User: I'm starting from a nanobody against a bacterial plasmid maintenance system antidote protein of the XRE family. Residues are numbered sequentially along each chain.
Target: MLTTATMKRRPTPPGEMLLEEYLKPAGITQVALAAKMGVPIQRVNGIIAGRRAVTAETAILLSRALGTTPELWLNLQVAVDLWDAQQRMPRGRLVARAHAPAHPAGNPVARSVRRRDR
Starting nanobody: EVQLVESGGGLVQTGGSLRLSCTASGSISRFFLMGWYRQVPGTQYELVAGITSLGFTKYEDSVKGRFTISRDNAKNTLYLQMNSLKPEDTGMYYCAGRDAFTLRQSWGQGTQVTVSS

Folding the sequences together gives this model.
């Protein structure tokens, strides 16, 4: 389980993990992985480039192709998503709506927590 | 923790053959990548051959066509068939496996291969 107290920098996204720790060491091309998974190359490329999130289906396909668990990929995706969301939110107090206490039926601002990282 | 134990090393003449075995204390199906590494004393380790859970193999250029890596998941054993051996193949050979989940690398203690002229 990752916590904000232990995350000093952006966690490794699943695409970077896939490329650097699985494909490169084993000499597996993105085309070969896509063929094994039965998906278009664009899905693999998009995940590696960070343009596409890992879904449950994709995590299962990765796990079957690489001998991992699906949870490995989903946990990496969750960690990076939390980090990115936290970077968008101001540190400290939540952004308050100017008239929220007088009219509490207003739209709550979707919370983003932004971690201050040097 | 999976322990790896190599065997099958020894002294052989140029042109000869050896078959290395690496037996695991647990299931080798947990390793997405297994391989054989070698070291001549005073040098860095080099990958000789690797095999993935997908069935892909990779060989150092100098051993292509002469060495064959294989794995037998039922016996929890990794093999390296070494043919047409040359003095340059002399070294300590290590079995290694990289866990698919933790990415931790398990190493054997090595087996000596010596190829005489």
């Amino acid at each position: 389980m990752l916590t904000t107290a232990t995350m000093k920098r952006r966690p490794t996204p699943p695409g970077e993990m896939l490329l650097e720790e699985y494909l490169k060491p084993a000499g597996i091309t993105q085309v070969a992985l896509a063929a094994k998974m039965g998906v278009p190359i664009q899905r693999v490329n998009g995940i590696i480039a960070g343009r596409r999130a890992v879904t449950a289906e994709t995590a299962i396909l990765l796990s079957r192709a690489l001998g991992t668990t699906p949870e490995l990929w989903l946990n990496l995706q969750v960690a990076v998503d939390l980090w990115d969301a936290q970077q968008r939110m101001p540190r400290g107090r939540l952004v308050a709506r100017a008239h929220a206490p007088a009219h509490p039926a207003g739209n709550p601002v979707a919370r983003s927590v932004r971690r201050r990282d040097r | 923790e999976v322990q790896l134990v190599e065997s099958g090393g020894g002294l052989v003449q140029t042109g000869g053959s050896l078959r290395l075995s690496c037996t695991a204390s647990g299931s080798i199906s947990r390793f997405f990548l297994m391989g054989w590494y070698r070291q001549v004393p005073g040098t860095q380790y080099e990958l000789v051959a690797g095999i993935t859970s997908l069935g892909f193999t990779k060989y150092e250029d100098s051993v292509k066509g002469r060495f064959t890596i294989s794995r037998d998941n039922a016996k929890n054993t990794l093999y390296l068939q070494m043919n047409s051996l040359k003095p340059e193949d002399t070294g300590m050979y290590y079995c290694a496996g990289r866990d698919a989940f933790t990415l931790r690398q398990s190493w054997g203690q090595g087996t000596q291969v010596t190829v005489s002229s």
How does the starting design sit?

Reply: All three binding loops of the nanobody touch the target, on a surface made of helices and the short loops around target residues Gly27-Ile28 and Gly67-Thr69. In CDR1, binder Phe32 rests on target Tyr22, and binder Leu33 on Pro25 and Ala26. In CDR2, Thr52 touches Ala26 and Ile28, Ser53 uses its side chain to hydrogen-bond the backbone of Leu66, Leu54 lies against Lys36 and Ala65, and Phe56 against Ile28 and Ala32. In CDR3, Arg98 forms a salt bridge with target Glu21, the backbone of Ala100 hydrogen-bonds Tyr22 while its side chain meets Thr68, Phe101 touches Leu72, and Leu103 covers Glu21 and Tyr22. Nothing here was measured in a laboratory: the structures, and every effect on binding, are a model's predictions.

User: True or false: with Phe32Leu in CDR1 and Arg98Tyr in CDR3, the binder is no longer predicted to bind as well as the parent sequence.

Reply: True, it is predicted to bind less well. Phe32 sits on target Tyr22, and Arg98 pairs with target Glu21. The model gives no reliable placement for either replacement. Tyrosine has no positive charge to offer Glu21, so losing the salt bridge is a likely factor, though the two substitutions can't be separated. The parent sequence stays as it is.

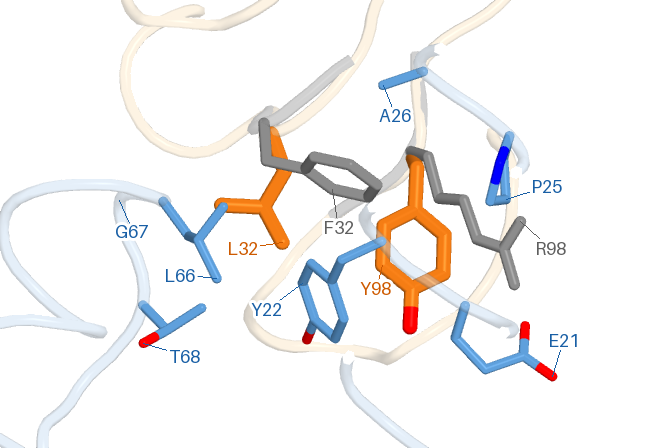
Phe32Leu and Arg98Tyr laid onto the parent's pose, with old side chains gray, new ones orange, and target residues including Glu21, Tyr22, Pro25 and Ala26 blue. Here and below, any dashes link polar atoms that lie close in one sampled model; the text counts only contacts that most of the models share.

User: How would you characterize the impact of Leu33Lys in CDR1 and Ala100Pro in CDR3 on the bound state?

Reply: The bound state is predicted to be destabilized. In the parent sequence, Leu33 lies against Pro25 and Ala26 of the target, while Ala100 bonds Tyr22 through its backbone and touches Thr68. Neither new residue can be placed with confidence. One plausible reason is that lysine brings a charge to a spot where leucine met mostly nonpolar surface. The pair was tried together, so blame can't be divided, and neither substitution is kept.

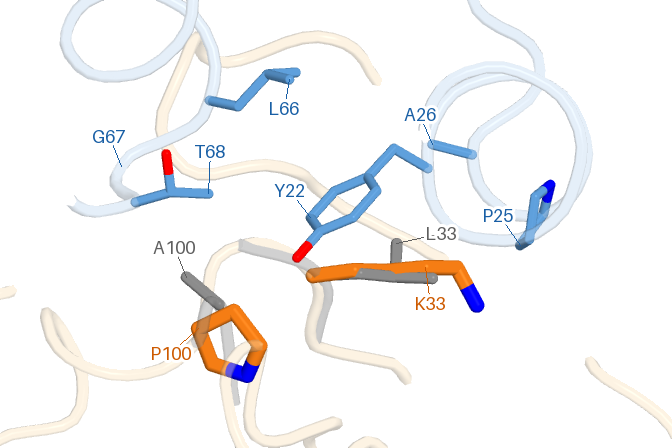
Leu33Lys and Ala100Pro laid onto the parent's pose, near target residues Tyr22, Pro25, Ala26 and Thr68.

User: Is binding preserved in the mutant with three CDR2 substitutions, Ser53Gly, Phe56Trp and Lys58Arg?

Reply: Preserved and improved, according to the prediction. Lys58 made only slight contact with target Lys24 and Pro25; Arg58 hydrogen-bonds their backbones through its side chain and also covers Ala26 and Gly27. Trp56 keeps Ile28 and exchanges Ala32 for Lys36. Gly53 gives up the serine's bond to Leu66. Elsewhere, Leu54 trades Lys36 for Leu66, Phe101 gains Thr69, and Ala100 loses Thr68. The larger reach of arginine probably helps, but the three changes arrive together. All three now belong to the parent sequence.

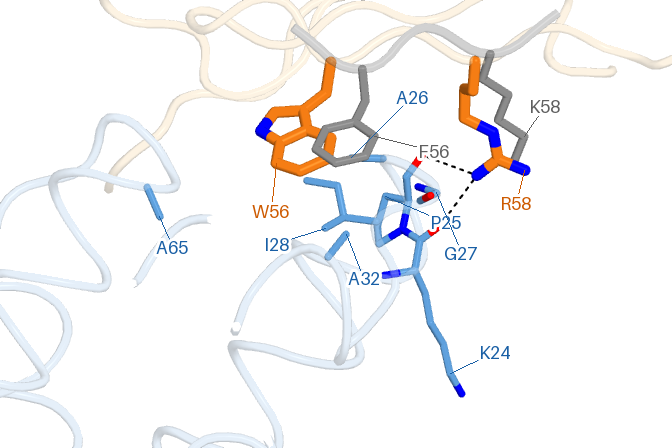
Phe56Trp and Lys58Arg beside target residues Lys24, Pro25, Ala26, Gly27, Ile28 and Ala32.

User: Is a mutant with Trp56Phe, Arg58Leu and Arg98Thr something I'd regret ordering, binding-wise?

Reply: Probably; predicted binding gets much worse. Trp56 covers target Ile28 and Lys36, Arg58 holds the backbones of Lys24 and Pro25, and Arg98 pairs with Glu21. None of the replacements has a dependable modelled position. Leucine and threonine are both uncharged, so the mutant loses two positive charges, which may well account for part of the drop. No single substitution can be singled out, and the parent sequence is unchanged.

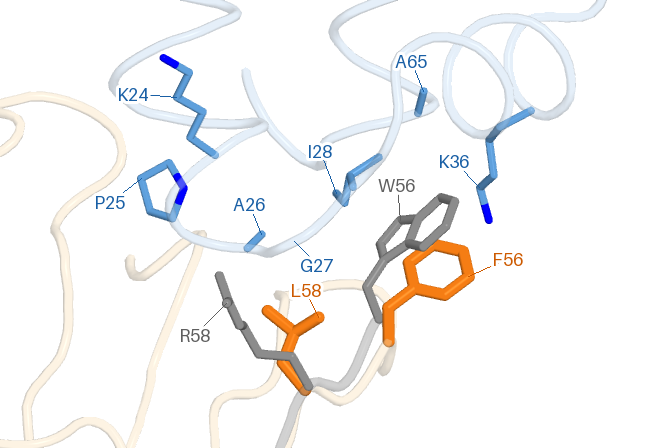
Trp56Phe and Arg58Leu laid onto the parent's pose, with target residues Lys24, Pro25, Ile28 and Lys36 among those drawn.

User: True or false: the mutant with Trp56Val in CDR2 and Leu103Met in CDR3 is predicted to bind the target less tightly than the parent sequence does.

Reply: True, it is predicted to bind much less tightly. Trp56 spans target Ile28 and Lys36, and Leu103 touches Met17, Glu21 and Tyr22. The model can't settle where valine or methionine would go. Valine is far smaller than tryptophan and not aromatic, so lost coverage at position 56 is a reasonable guess. Methionine's share remains unknown. Both are dropped.

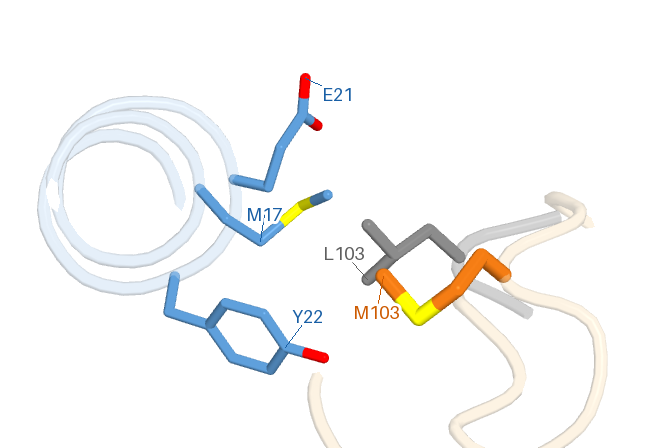
Leu103Met laid onto the parent's pose, facing target residues Met17, Glu21 and Tyr22.

User: True or false: with Phe32Trp in CDR1 and Leu54Phe in CDR2, the binder is no longer predicted to bind as well as the parent sequence.

Reply: True, it is predicted to bind less well. In the current parent sequence, Phe32 contacts target Tyr22, Ala26 and Leu66, and Leu54 contacts Ala65, Leu66 and Gly67. Both replacements are bulkier, and neither gets a trustworthy position. Extra size may be hard to fit where both side chains meet Leu66, but that is only an inference. The parent sequence carries on without them.

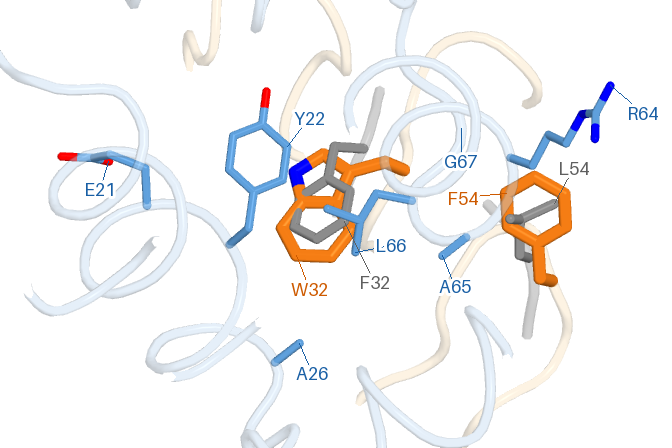
Phe32Trp and Leu54Phe near target residues Tyr22, Ala26, Ala65, Leu66 and Gly67.

User: How would you characterize the impact of Arg58Glu in CDR2 and Arg98Leu in CDR3 on the bound state?

Reply: The bound state is predicted to be strongly destabilized. Arg58 bonds the backbones of target Lys24 and Pro25 and covers Ala26 and Gly27; Arg98 pairs with Glu21. No new contacts can be read with confidence. Glutamate reverses one charge and leucine removes the other, so the loss of positive charge is a likely contributor. The effects remain entangled, and both arginines stay.

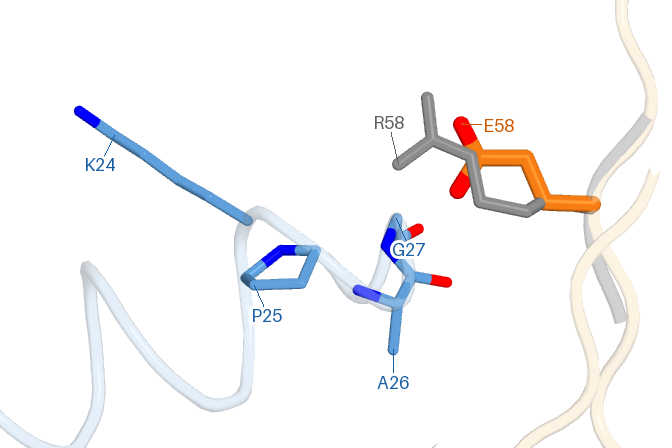
Arg58Glu laid onto the parent's pose, beside target residues Lys24, Pro25, Ala26 and Gly27.

User: Is binding preserved with Leu33Asn in CDR1, Thr52His in CDR2 and Arg98Ile in CDR3?

Reply: No, it's predicted to be greatly reduced. Leu33 rests on target Pro25 and Ala26, Thr52 now only grazes Ala26, and Arg98 holds Glu21. All three replacements lack a dependable placement. Isoleucine can't form a salt bridge with Glu21, which probably hurts; asparagine and histidine may matter too, but nothing isolates them. The parent sequence is retained.

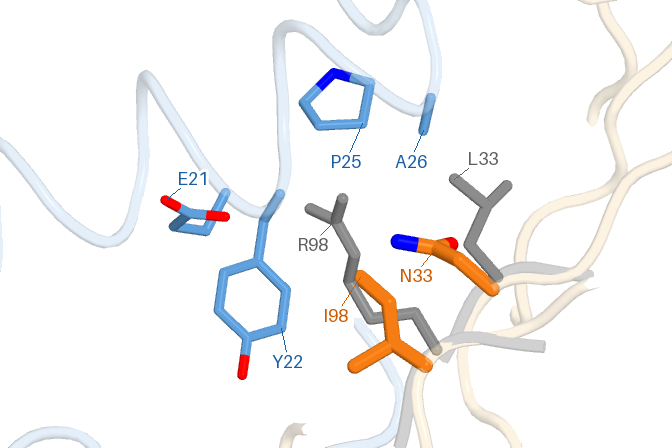
Leu33Asn and Arg98Ile laid onto the parent's pose, with target residues Glu21, Tyr22, Pro25 and Ala26.

User: Is a mutant with Phe32Val in CDR1 and Leu103Met in CDR3 something I'd regret ordering, binding-wise?

Reply: Probably; predicted binding gets much worse. Phe32 reaches target Tyr22, Ala26 and Leu66, while Leu103 meets Met17, Glu21 and Tyr22. Where the new side chains would sit is unclear. Valine is smaller and lacks an aromatic ring, so poorer coverage at position 32 is plausible. Leu103Met has again been tested only in company, so its own effect stays open. Neither is adopted.

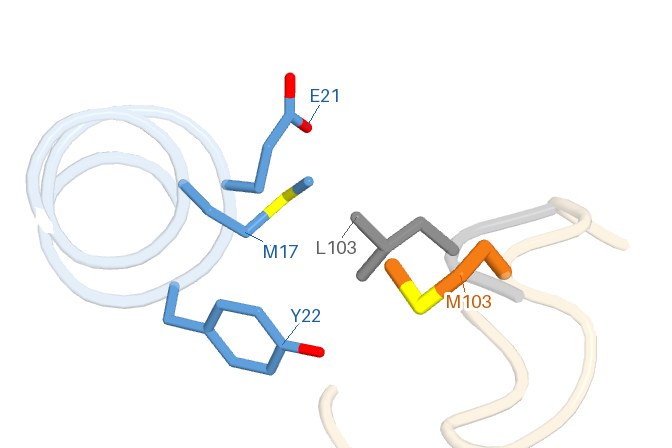
Leu103Met laid onto the parent's pose, with target residues Met17, Glu21 and Tyr22.

User: True or false: the mutant with Gly53Ser and Leu54Ala in CDR2 plus Arg98Leu in CDR3 is predicted to bind the target less tightly than the parent sequence does.

Reply: True, it is predicted to bind less tightly. Gly53 has no lasting target contact, Leu54 touches Ala65, Leu66 and Gly67, and Arg98 pairs with Glu21. Serine restores the starting residue at 53, but the model doesn't show convincingly that its old bond to Leu66 returns. Losing the Arg98 charge is again a likely cost, with alanine's smaller side chain another possible one. The parent sequence stands.

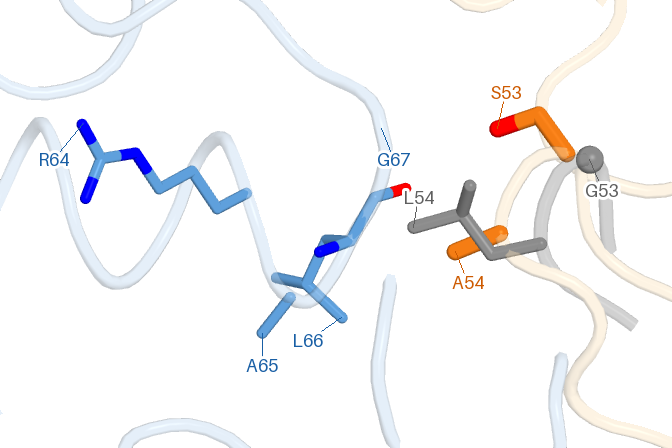
Gly53Ser and Leu54Ala near target residues Arg64, Ala65, Leu66 and Gly67.

User: True or false: with Leu54Tyr in CDR2 and Ala100Glu in CDR3, the binder is no longer predicted to bind as well as the parent sequence.

Reply: True, it is predicted to bind much less well. Leu54 lies on target Ala65, Leu66 and Gly67, and the backbone of Ala100 bonds Tyr22. Neither new side chain has a clear modelled position. Glutamate is larger than alanine and charged, so it may disturb that close approach, but tyrosine could equally be responsible. Both substitutions are left behind.

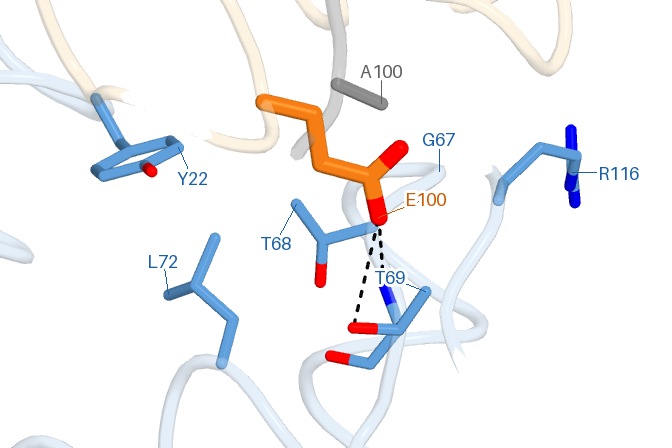
Ala100Glu with target residues Tyr22, Gly67, Thr68, Thr69, Leu72 and Arg116.

User: How would you characterize the impact of Arg58Phe in CDR2 and Leu103Tyr in CDR3 on the bound state?

Reply: The bound state is predicted to be strongly destabilized. Arg58 uses its side chain to bond the backbones of target Lys24 and Pro25, and Leu103 covers Met17, Glu21 and Tyr22. The replacements' contacts can't be trusted. Phenylalanine can't hydrogen-bond through its side chain, so those links to the target would be lost, a probable part of the decline. The tyrosine's role can't be separated. The parent sequence is kept.

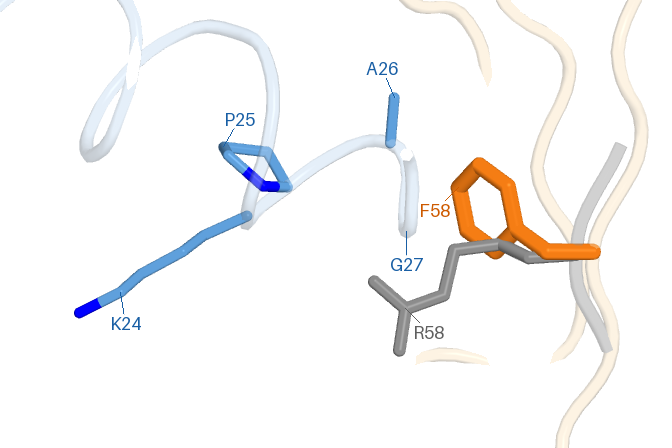
Arg58Phe laid onto the parent's pose, near target residues Lys24, Pro25, Ala26 and Gly27.

User: Is binding preserved with Phe32Ala in CDR1 and both Phe101Tyr and Leu103Tyr in CDR3?

Reply: No, it's predicted to be greatly reduced. Phe32 contacts target Tyr22, Ala26 and Leu66, Phe101 touches Thr69, and Leu103 meets Met17, Glu21 and Tyr22. The model offers no firm contacts for the new residues. Alanine leaves little side chain where Phe32 covered three target residues, which may explain some of the loss. The two tyrosines can't be judged separately, and none of the three is retained.

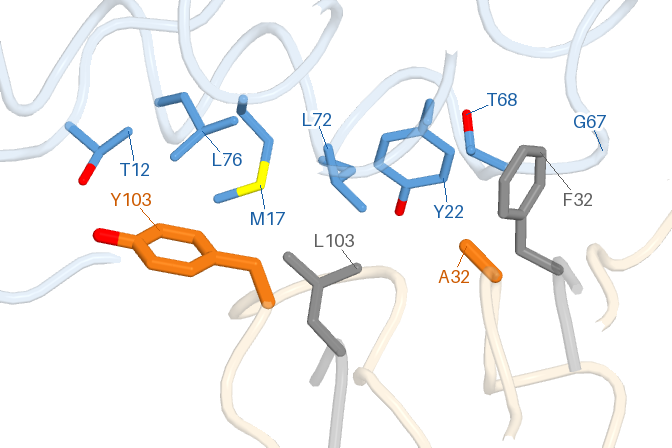
Phe32Ala and Leu103Tyr, with target residues including Met17, Tyr22, Gly67, Thr68 and Leu72.

User: Is a mutant with Arg58Leu in CDR2 and Arg98His in CDR3 something I'd regret ordering, binding-wise?

Reply: Probably; binding is predicted to get worse. Arg58 bonds the backbones of target Lys24 and Pro25, and Arg98 forms the Glu21 salt bridge. Neither replacement is placed convincingly. Histidine is mostly uncharged near neutral pH, so it is likely a weaker partner for Glu21, while leucine can't hydrogen-bond through its side chain. Which loss weighs more is unknown. Both arginines remain.

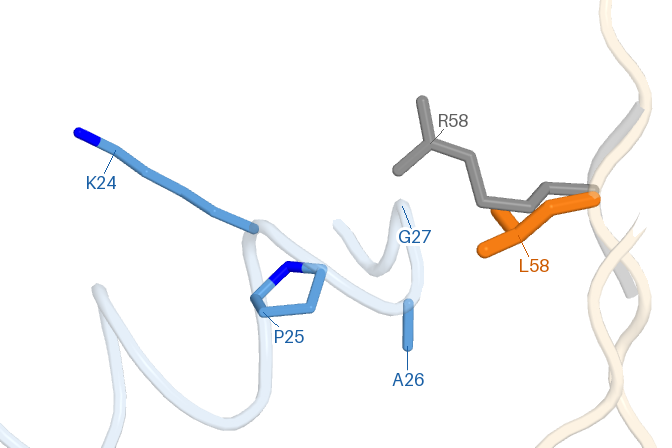
Arg58Leu laid onto the parent's pose, with target residues Lys24, Pro25, Ala26 and Gly27.

User: True or false: the mutant with Phe32Arg in CDR1 and Leu54Met in CDR2 is predicted to bind the target less tightly than the parent sequence does.

Reply: True, it is predicted to bind much less tightly. Phe32 lies on target Tyr22, Ala26 and Leu66, and Leu54 on Ala65, Leu66 and Gly67. Neither substitution yields a position worth interpreting. Arginine puts a charge where an aromatic ring met largely nonpolar neighbors, a plausible problem. Methionine is a milder change, but its effect isn't isolated. The parent sequence is unchanged.

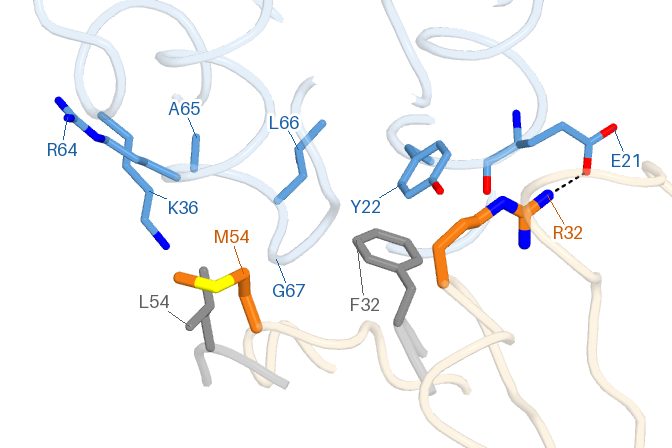
Phe32Arg and Leu54Met near target residues Glu21, Tyr22, Ala65, Leu66 and Gly67.

User: True or false: with Arg30Gly in CDR1 and Leu54Gln in CDR2, the binder is no longer predicted to bind as well as the parent sequence.

Reply: False; it is predicted to bind much better now. Position 30 has no lasting target contact before or after. Gln54 keeps leucine's neighbors, target Ala65, Leu66 and Gly67. Trp56 gains a side-chain hydrogen bond to the backbone of Ala65, while Leu103 loses Met17. That new bond may help, but the contacts don't fully explain so large a gain, nor show which substitution matters more. Both join the parent sequence.

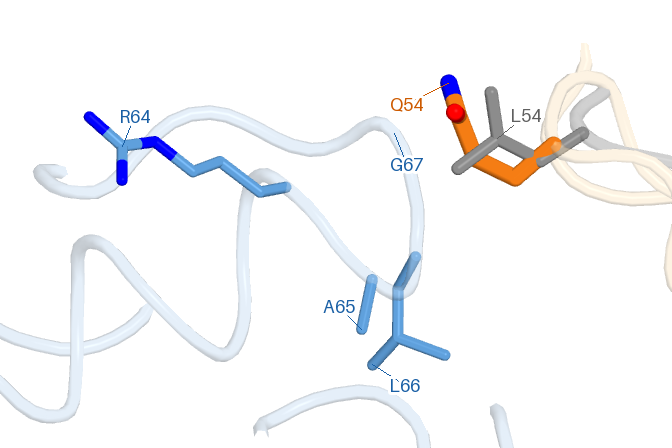
Leu54Gln with target residues Arg64, Ala65, Leu66 and Gly67.

User: How would you characterize the impact of Leu33Val in CDR1 and Arg98Gln in CDR3 on the bound state?

Reply: The bound state is predicted to be strongly destabilized. Leu33 rests on target Pro25 and Ala26, and Arg98 pairs with Glu21. No reliable contacts emerge for valine or glutamine. Glutamine is polar but uncharged, so it can't replace the salt bridge, a likely part of the loss. Valine's smaller size may add to it, though this mutant can't tell. Neither is carried forward.

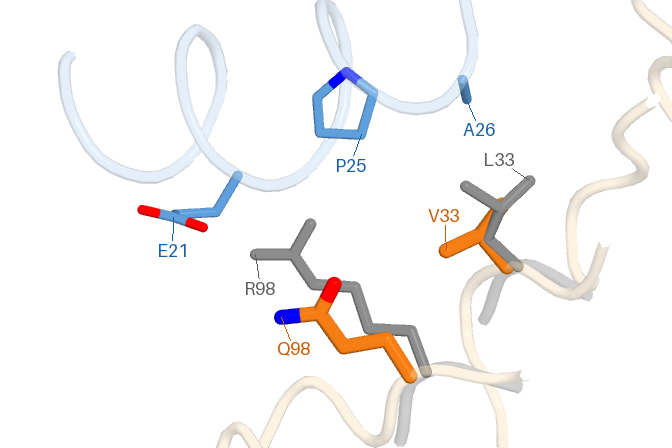
Leu33Val and Arg98Gln laid onto the parent's pose, beside target residues Glu21, Pro25 and Ala26.

User: Is binding preserved with Phe101Asn and Leu103Arg, both in CDR3?

Reply: Preserved and much improved, according to the prediction. Phe101 only brushed target Leu72; Asn101 touches Thr68 and Thr69 and uses its side chain to hydrogen-bond the backbone of Thr69. Arg103 keeps Glu21 and Tyr22, regains Met17, and adds a hydrogen bond to Tyr22. Ala100 also regains Thr68, while Trp56 loses Ala32 and its bond to Ala65. The new polar contacts probably outweigh those losses, but the two substitutions share the credit. Both are carried forward.

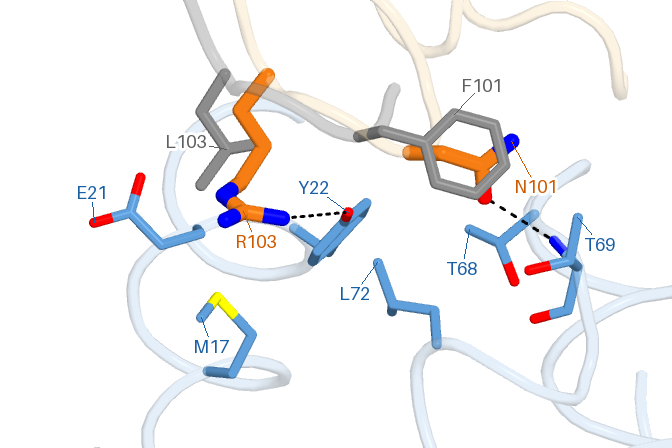
Phe101Asn and Leu103Arg with target residues Met17, Glu21, Tyr22, Thr68, Thr69 and Leu72.

User: Which sequence is the best overall, then?

Reply: It is this last mutant, predicted to bind far better than the starting design. It carries Arg30Gly, Ser53Gly, Leu54Gln, Phe56Trp, Lys58Arg, Phe101Asn and Leu103Arg.
Final nanobody: EVQLVESGGGLVQTGGSLRLSCTASGSISGFFLMGWYRQVPGTQYELVAGITGQGWTRYEDSVKGRFTISRDNAKNTLYLQMNSLKPEDTGMYYCAGRDANTRRQSWGQGTQVTVSS

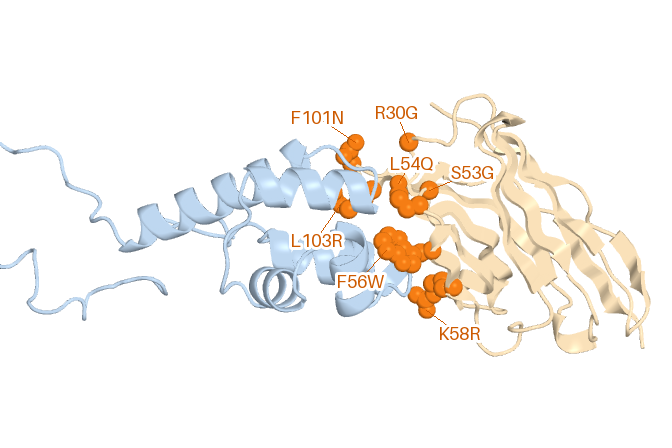
The whole final complex, with the target pale blue, the binder pale orange, and side chains that differ from the start shown as orange spheres.

User: So what does this target want from a binder?

Reply: The predictions favor a positive charge at binder position 98, facing target Glu21. Tyrosine, threonine, leucine, isoleucine, histidine and glutamine all lose there, though always alongside other changes. Position 58 favors arginine, which reaches the backbones of Lys24 and Pro25; leucine, glutamate and phenylalanine fare poorly in combination.

For CDR1, keep phenylalanine at 32, over Tyr22, Ala26 and Leu66, and leucine at 33, against Pro25 and Ala26. Mutants that change either one all lose, whether the new side chain is smaller, larger or charged, but never as single substitutions.

In CDR2, tryptophan at 56 suits Ile28 and Lys36, and glutamine at 54 suits the stretch from Ala65 to Leu66. Be wary of phenylalanine, tyrosine, alanine or methionine at 54. In CDR3, keep the small alanine at 100, whose backbone bonds Tyr22. Favor asparagine at 101 for Thr68 and Thr69, and arginine at 103 for Met17, Glu21 and Tyr22; methionine and tyrosine at 103 appear only in losing mutants.

Because every mutant combines substitutions, these are leanings for each position, not proven single effects. Whether any of these designs truly binds is still unknown.